The target was a cytosolic protein from Granulibacter bethesdensis, or possibly one domain of it.

Target sequence: MHPFRTRPEMSTAPTLLHIISPEDWQNALKEGCYAPPGLEREGFIHLCTPEQLSFVLRLHYPDQDGLLLLSLSADDLSALLRWEVSEPDQPPFPHLYGALRTDHVLSIRPVTPQDRV

Starting binder, 68 residues: SEEEEIERGERILERISEYYERLFEELAAKASSEEEKRAIRRAINRILNVVDLLLVMLYMRKEELRRQ

In silico complex, binder last:
């Protein structure tokens, strides 16, 4: 049995993803929210769709082990969510304009080698 | 062995996760509004997100042992 079975979906909205280190996620759980340094610098947190995941991993996280993948509902985030072009030949990426509340996370799992293909 | 201890921990955490999903279902069935259901889901998820992190840490340790 795989230990990472997804929980039943409560929403029909698209799933959005965020890549985070275990250390950053542990700290976010203690605080109740996740506000990485890039949020202050850029004004938003980078998210991606499942279809964009392999691209993001190859471009920004080459050969990094031990990463976690957070699953989020676009409906829960809609008030702060903007879709913006970040890479010239890619569809727009979802950007979250605010800290991520940890109780908005639907599930977590490890990033796997299959995610990179 | 350490792998057997890890697998026992995984089974315990999975039962805890199942318990809280059942609790969500029971409380949501009695909820008077969609707002109340979402509040119940968020409260349950605070617990389950810790459980999920522990499962991930055990999974990563088990994979490390298998590479030895």

The site combined the target's N-terminal loop (Phe4 to Met10), a helix bearing Trp25, Gln26 and Leu29, and the stretch from Arg101 to Pro110. The binder's second helix made most of the contacts, while its first reached the loop. All structures and binding effects described here came from computational prediction, not from experiment.

Each variant carried replacements in the binder and was compared with the running best, which it succeeded only if predicted to be better.

## Variant 1

Ser17Glu/Lys37Phe was predicted to benefit binding relative to the starting design. Position 17, in the first helix, had no steady contact before or after. In the second helix, Phe37 lay against target Thr12, where lysine had found no partner. Binder Arg41 also gained contacts with target Met10 and Leu106 and a salt bridge to target Asp76. Better packing here may have helped, though neither replacement was tested alone. Both were carried forward.

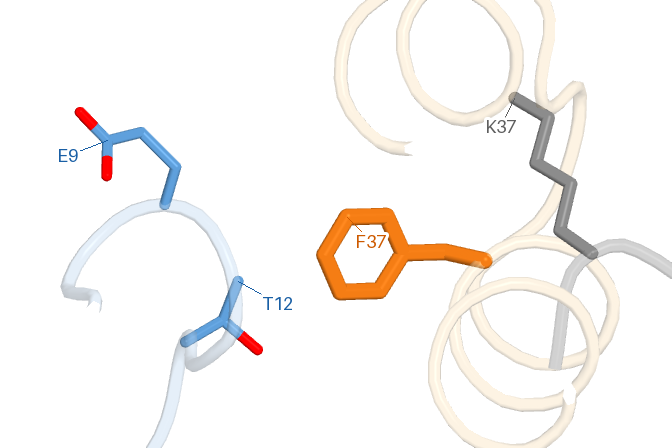
Lys37Phe near target Glu9 and Thr12, with the old side chain gray, the new one orange and target residues blue. Each close-up shows one of several predicted models, with close polar atoms joined by dashes; some don't hold up in repeat predictions, and the text doesn't count them.

## Variant 2

Leu48Phe/Asp52Glu made the binder worse in the prediction. Of these second-helix residues, Leu48 had lacked a steady contact and Asp52 had rested on target Ile108. The variant could not be placed reliably, so any crowding by the larger side chains remained conjecture.

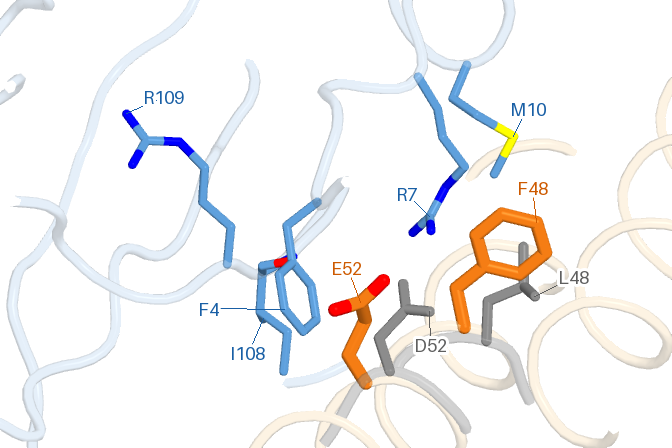
Leu48Phe/Asp52Glu laid onto the earlier design's pose, near target Arg7 and Ile108.

## Variant 3

Per the model, Leu53Ala/Met57Ile probably lowered affinity sharply. Binder Leu53 had nestled among target Trp25, Gln26, Leu29 and Ile108, while Met57 had no lasting partner. No dependable complex emerged. Alanine plausibly left this largely hydrophobic patch unfilled, although Ile57 may have contributed.

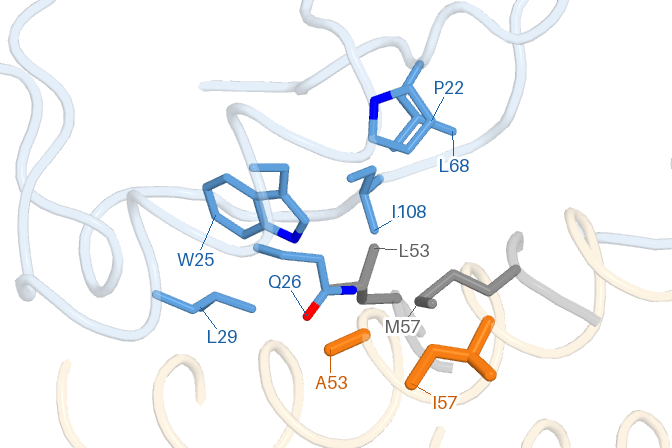
Leu53Ala/Met57Ile with target Trp25, Gln26, Leu29 and Ile108.

## Variant 4

Versus the running best, Asp52Glu alone was predicted to bind worse. The longer acid kept the contact with target Ile108, and added a hydrogen bond to its backbone and a salt bridge to target Arg7. Binder Arg41 lost target Leu106, while binder Asn45 gained target Asp103. These contacts did not explain the decline, a reminder that added polar bonds need not improve a design.

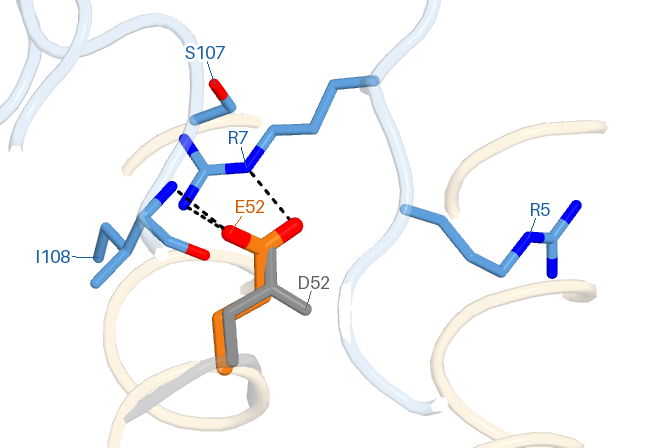
Asp52Glu beside target Arg7 and Ile108.

## Variant 5

In the Glu10Pro/Phe24Pro variant, modelled recognition of the target was far poorer. Binder Phe24 had leaned on target Met10, whereas Glu10 had no steady contact. Proline lacks the amide hydrogen used in helical hydrogen bonds, so these replacements may have distorted the first helix. The binding mode was left uncertain.

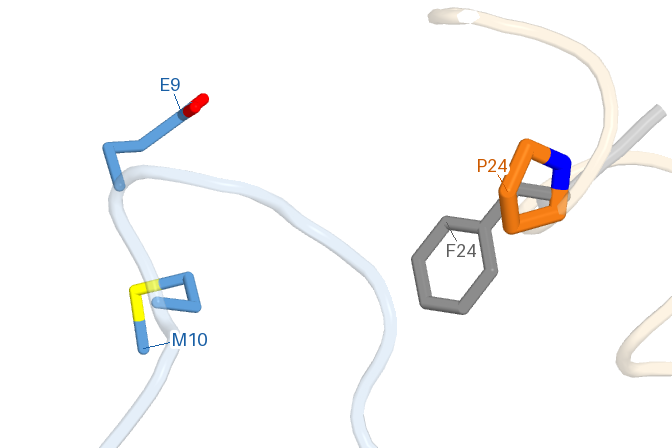
Phe24Pro near target Glu9 and Met10.

## Variant 6

The Tyr59Phe variant was expected to associate about as readily as the running best, and was not adopted. Late in the second helix, either ring lay against target Phe4 and Pro110, suggesting that the hydroxyl was dispensable.

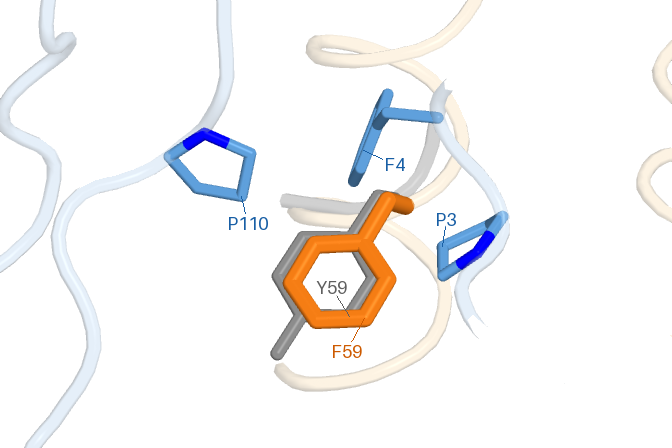
Tyr59Phe with target Pro3, Phe4 and Pro110.

## Variant 7

Glu25Tyr/Asn49Ile was likely detrimental to predicted binding. Tyr25 removed a like-charge pairing with target Glu9 but found no partner. In mid-interface, binder Asn49 had hydrogen-bonded to the backbone of target Thr102 and Val105. Isoleucine still touched target Trp25 and Val105, and added Ser107, but its side chain cannot form such bonds. Their loss may have outweighed new salt bridges from binder Glu17 and Glu18 to target Arg5.

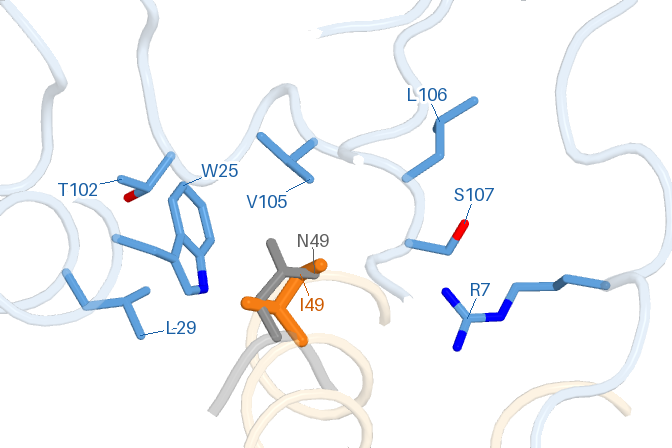
Asn49Ile among target Trp25, Thr102, Val105 and Ser107.

## Variant 8

Asn45Tyr/Val56Tyr made the binder much worse by prediction, with no trustworthy placement. Binder Asn45 had bonded to the backbone of target Val105, and Val56 had fitted among target Phe4, Leu68, Ile108 and Arg109. Either spot may have been too tight for a tyrosine ring.

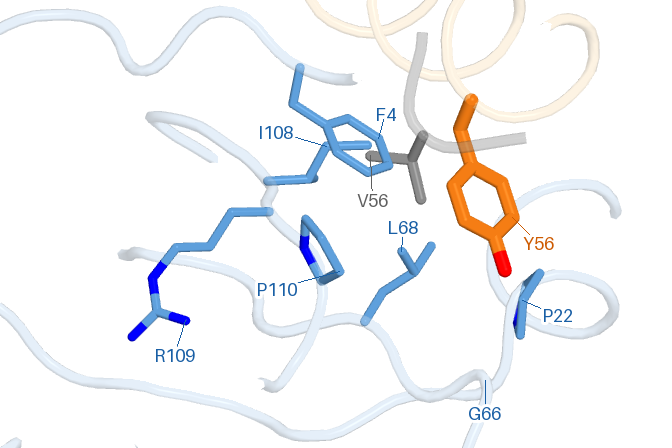
Val56Tyr with target Phe4, Leu68, Ile108 and Arg109.

## Variant 9

According to the model, Asn49Tyr/Met57Asn probably weakened affinity greatly. Binder Met57 had made no steady contact, so suspicion fell on position 49, where a bulky ring displaced the amide that had bonded to target Thr102 and Val105. With paired replacements and no reliable complex, this remained an inference.

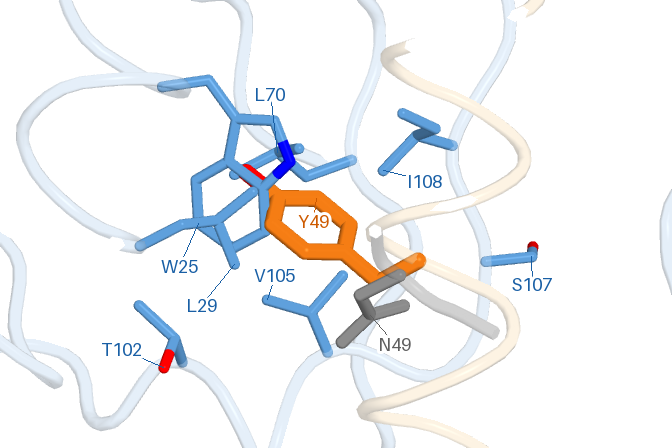
Asn49Tyr laid onto the earlier design's pose, near target Trp25, Thr102 and Val105.

## Variant 10

Against the running best, Asn49Ile/Asp52Leu was computed to bind far worse, and its position on the target was unresolved. Both polar residues, which had faced target Val105 and Ile108 respectively, became hydrophobic. That may have left the target's backbone and nearby Arg7 without suitable partners.

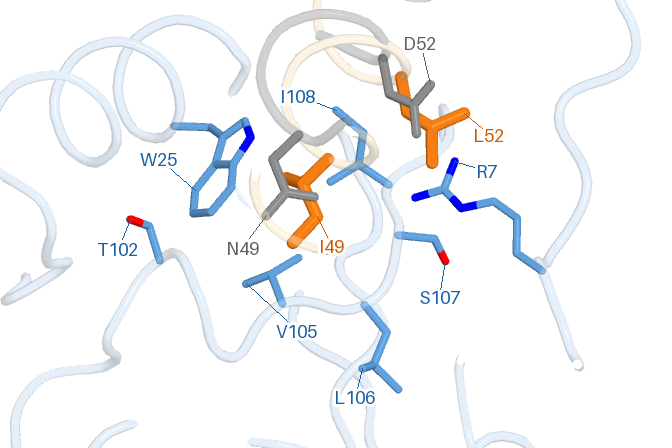
Asn49Ile/Asp52Leu laid onto the earlier design's pose, near target Arg7, Val105 and Ile108.

## Variant 11

With Arg41Thr/Tyr59Glu, predicted recognition was poorer and no convincing arrangement was found. Binder Arg41 had paired with target Asp76 and touched Met10 and Leu106, while Tyr59 had covered target Phe4 and Pro110. Threonine lacks arginine's reach and charge, and glutamate suits a nonpolar surface poorly, so either could have been responsible.

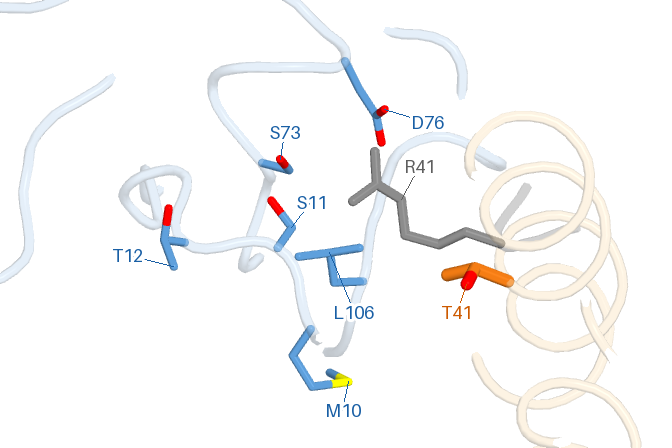
Arg41Thr near target Met10, Asp76 and Leu106.

## Variant 12

The Glu5Leu/Arg42Glu variant was predicted to associate more readily and became the running best. Binder position 5 had no steady contact in either form. Arg42 had sat near the like-charged target Arg101; Glu42 formed a salt bridge with it and a hydrogen bond to target His104, but now faced the like charge of target Asp103. Binder Phe24 also moved from target Met10 to Pro8. With this trade-off and paired replacements, the source of the gain was unclear.

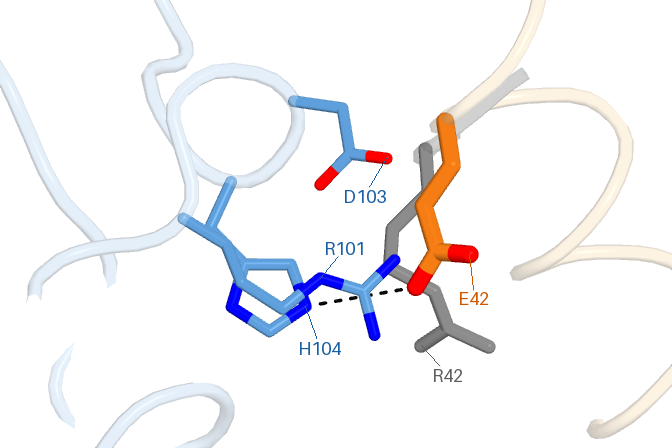
Arg42Glu with target Arg101, Asp103 and His104.

## Variant 13

Asn45Gln was, by prediction, detrimental to binding. Binder Asn45 had hydrogen-bonded to target Arg7 and the backbone of Asp103 and Val105. Glutamine lost Arg7 and bonded to the backbone of target Val105 and Leu106, and the binder shifted. One extra methylene apparently put the same amide out of register.

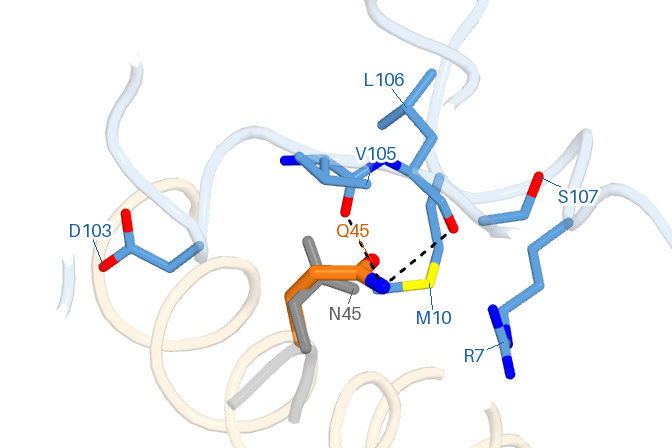
Asn45Gln among target Arg7, Asp103, Val105 and Leu106.

## Variant 14

Phe24Tyr/Phe37Ala made the modelled binder bind worse. Position 24 exchanged target Pro8 for Met10, while Ala37 lost the contact that Phe37 had made with Met10. Removing that ring's nonpolar surface may have been costly, but the new hydroxyl at 24 could also have mattered.

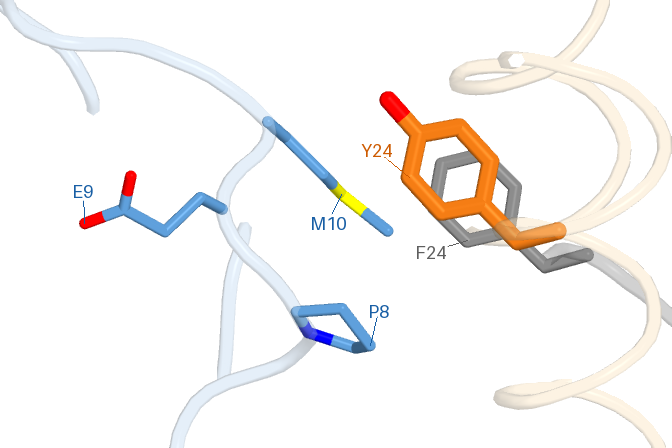
Phe24Tyr beside target Pro8, Glu9 and Met10.

## Variant 15

Per the model, Phe24Met/Arg41Leu probably reduced affinity severely, leaving no credible complex. The binder gave up the ring that had met target Pro8 and the positive charge that had paired with target Asp76. As with Thr41, losing that salt bridge was a plausible but unisolated cause.

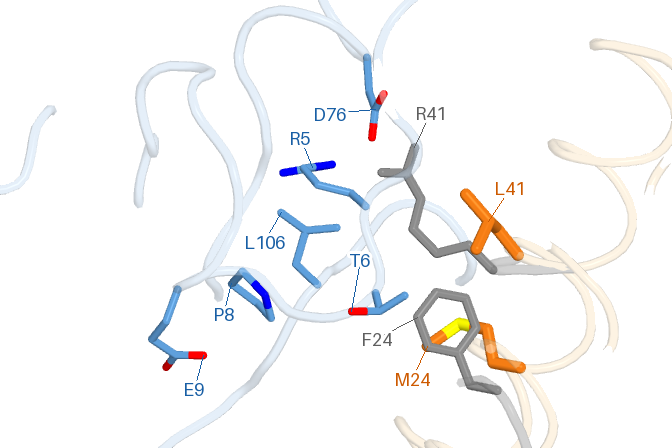
Phe24Met/Arg41Leu with target Pro8, Asp76 and Leu106.

## Variant 16

Versus the running best, Val50Pro was predicted to bind far better, and it was carried forward. Valine had only grazed target Leu29, whereas proline sat against it. Binder Arg41 regained target Leu106 and binder Asn49 bonded to the backbone of target Val105, although Asn49 lost target Trp25 and binder Asp52 lost target Ile108. Proline usually disrupts helices, but here a slight bend may have seated the second helix better. The new contact alone hardly explained so large a gain.

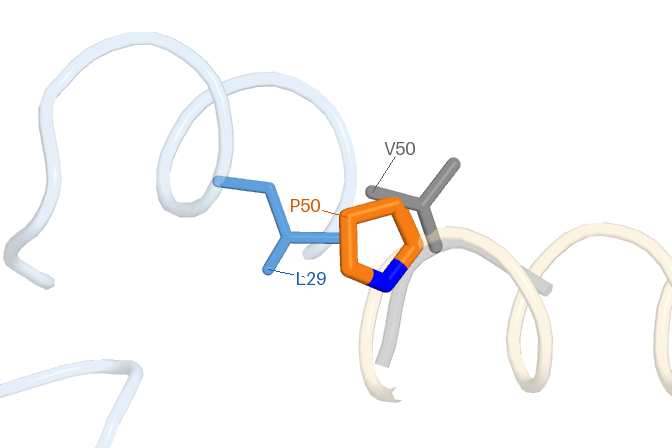
Val50Pro beside target Leu29.

## Variant 17

In the Glu42Arg variant, modelled recognition was essentially intact, and the running best kept Glu42. Restoring arginine removed the salt bridge to target Arg101 and the hydrogen bond to His104, but preserved packing on target Asp103 and His104. Between oppositely charged neighbours, neither charge seemed preferred, which cautioned against crediting that salt bridge for the earlier gain.

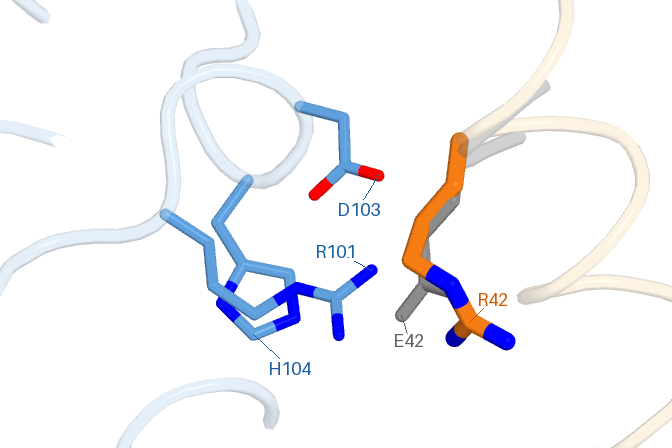
Glu42Arg with target Arg101, Asp103 and His104.

## Variant 18

The Glu34Asp/Leu48Glu variant was expected to associate far less readily, and could not be positioned with confidence. Binder Glu34 had touched target Met10, while Leu48 had merely brushed target Arg7. Such modest contacts did not explain the loss; a charge at 48 may have disturbed the binder's own packing.

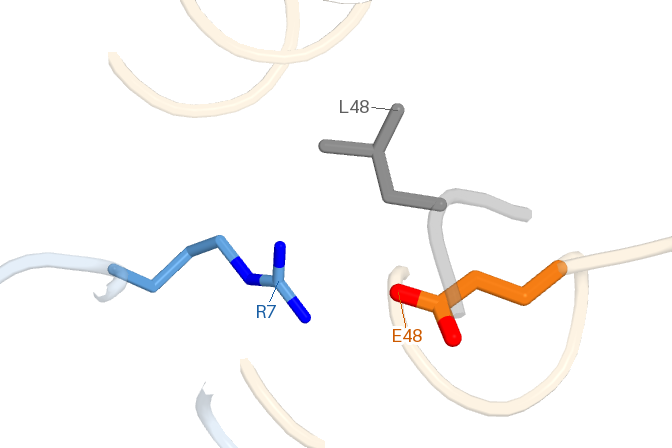
Leu48Glu laid onto the earlier design's pose, near target Arg7.

## Variant 19

Arg41Lys/Leu53Phe was likely neutral for predicted binding and was not adopted. Binder Lys41 preserved the salt bridge to target Asp76 and the contact with Leu106, though binder Arg38 lost its own bridge to Asp76. Phe53 kept target Trp25, Gln26 and Leu29 and added Pro22 and Leu68. Both positions seemed to tolerate similar chemistry, unless opposing effects cancelled.

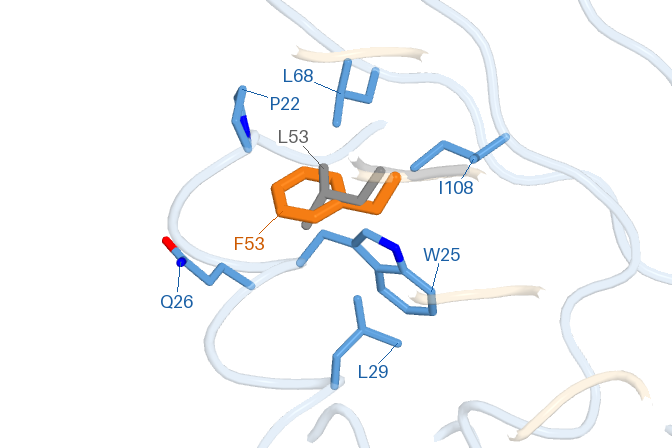
Leu53Phe among target Pro22, Trp25, Gln26, Leu29 and Leu68.

## The overall best

The best design was variant 16, carrying Glu5Leu/Ser17Glu/Lys37Phe/Arg42Glu/Val50Pro. It was predicted to bind far better than the start, with a confidently modelled interface.

Final binder: SEEELIERGERILERIEEYYERLFEELAAKASSEEEFRAIREAINRILNPVDLLLVMLYMRKEELRRQ

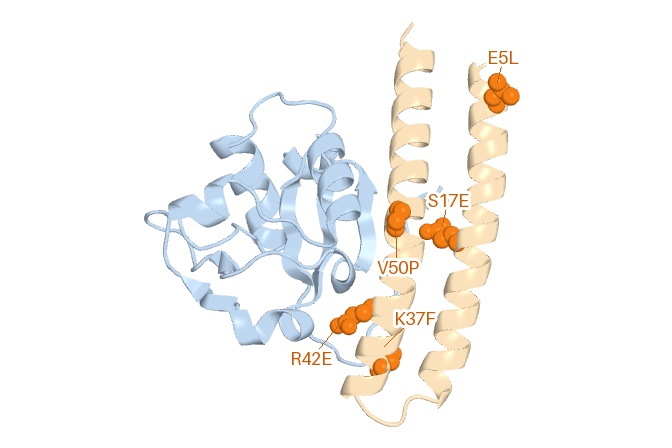
The whole final complex, with the target pale blue, the binder pale orange and side chains that differ from the start as orange spheres.

## What this target wants

The predictions favored short polar side chains at the centre of the binder's second helix. Asn45 and Asn49 bonded to the target's backbone at Thr102, Asp103 and Val105, and together with Asp52 they engaged target Arg7. Lengthening 45 or 52 was unfavorable on its own, and every variant with a hydrophobic or aromatic residue at any of the three fared worse.

Around this centre, the predictions favored Pro50 against target Leu29, the clearest single gain, along with leucine or phenylalanine at 53 by target Trp25, compact Val56, and an aromatic ring at 59 by target Phe4 and Pro110. A long positive side chain at 41 suited target Asp76, and phenylalanines at 24 and 37 suited the target's N-terminal loop. Either charge served at 42.

Alanine at 37 or 53, tyrosine at 56, glutamate at 48 or 59, uncharged residues at 41 and prolines in the first helix all appeared in poorer variants. They are worth avoiding, although each was tried only alongside another replacement.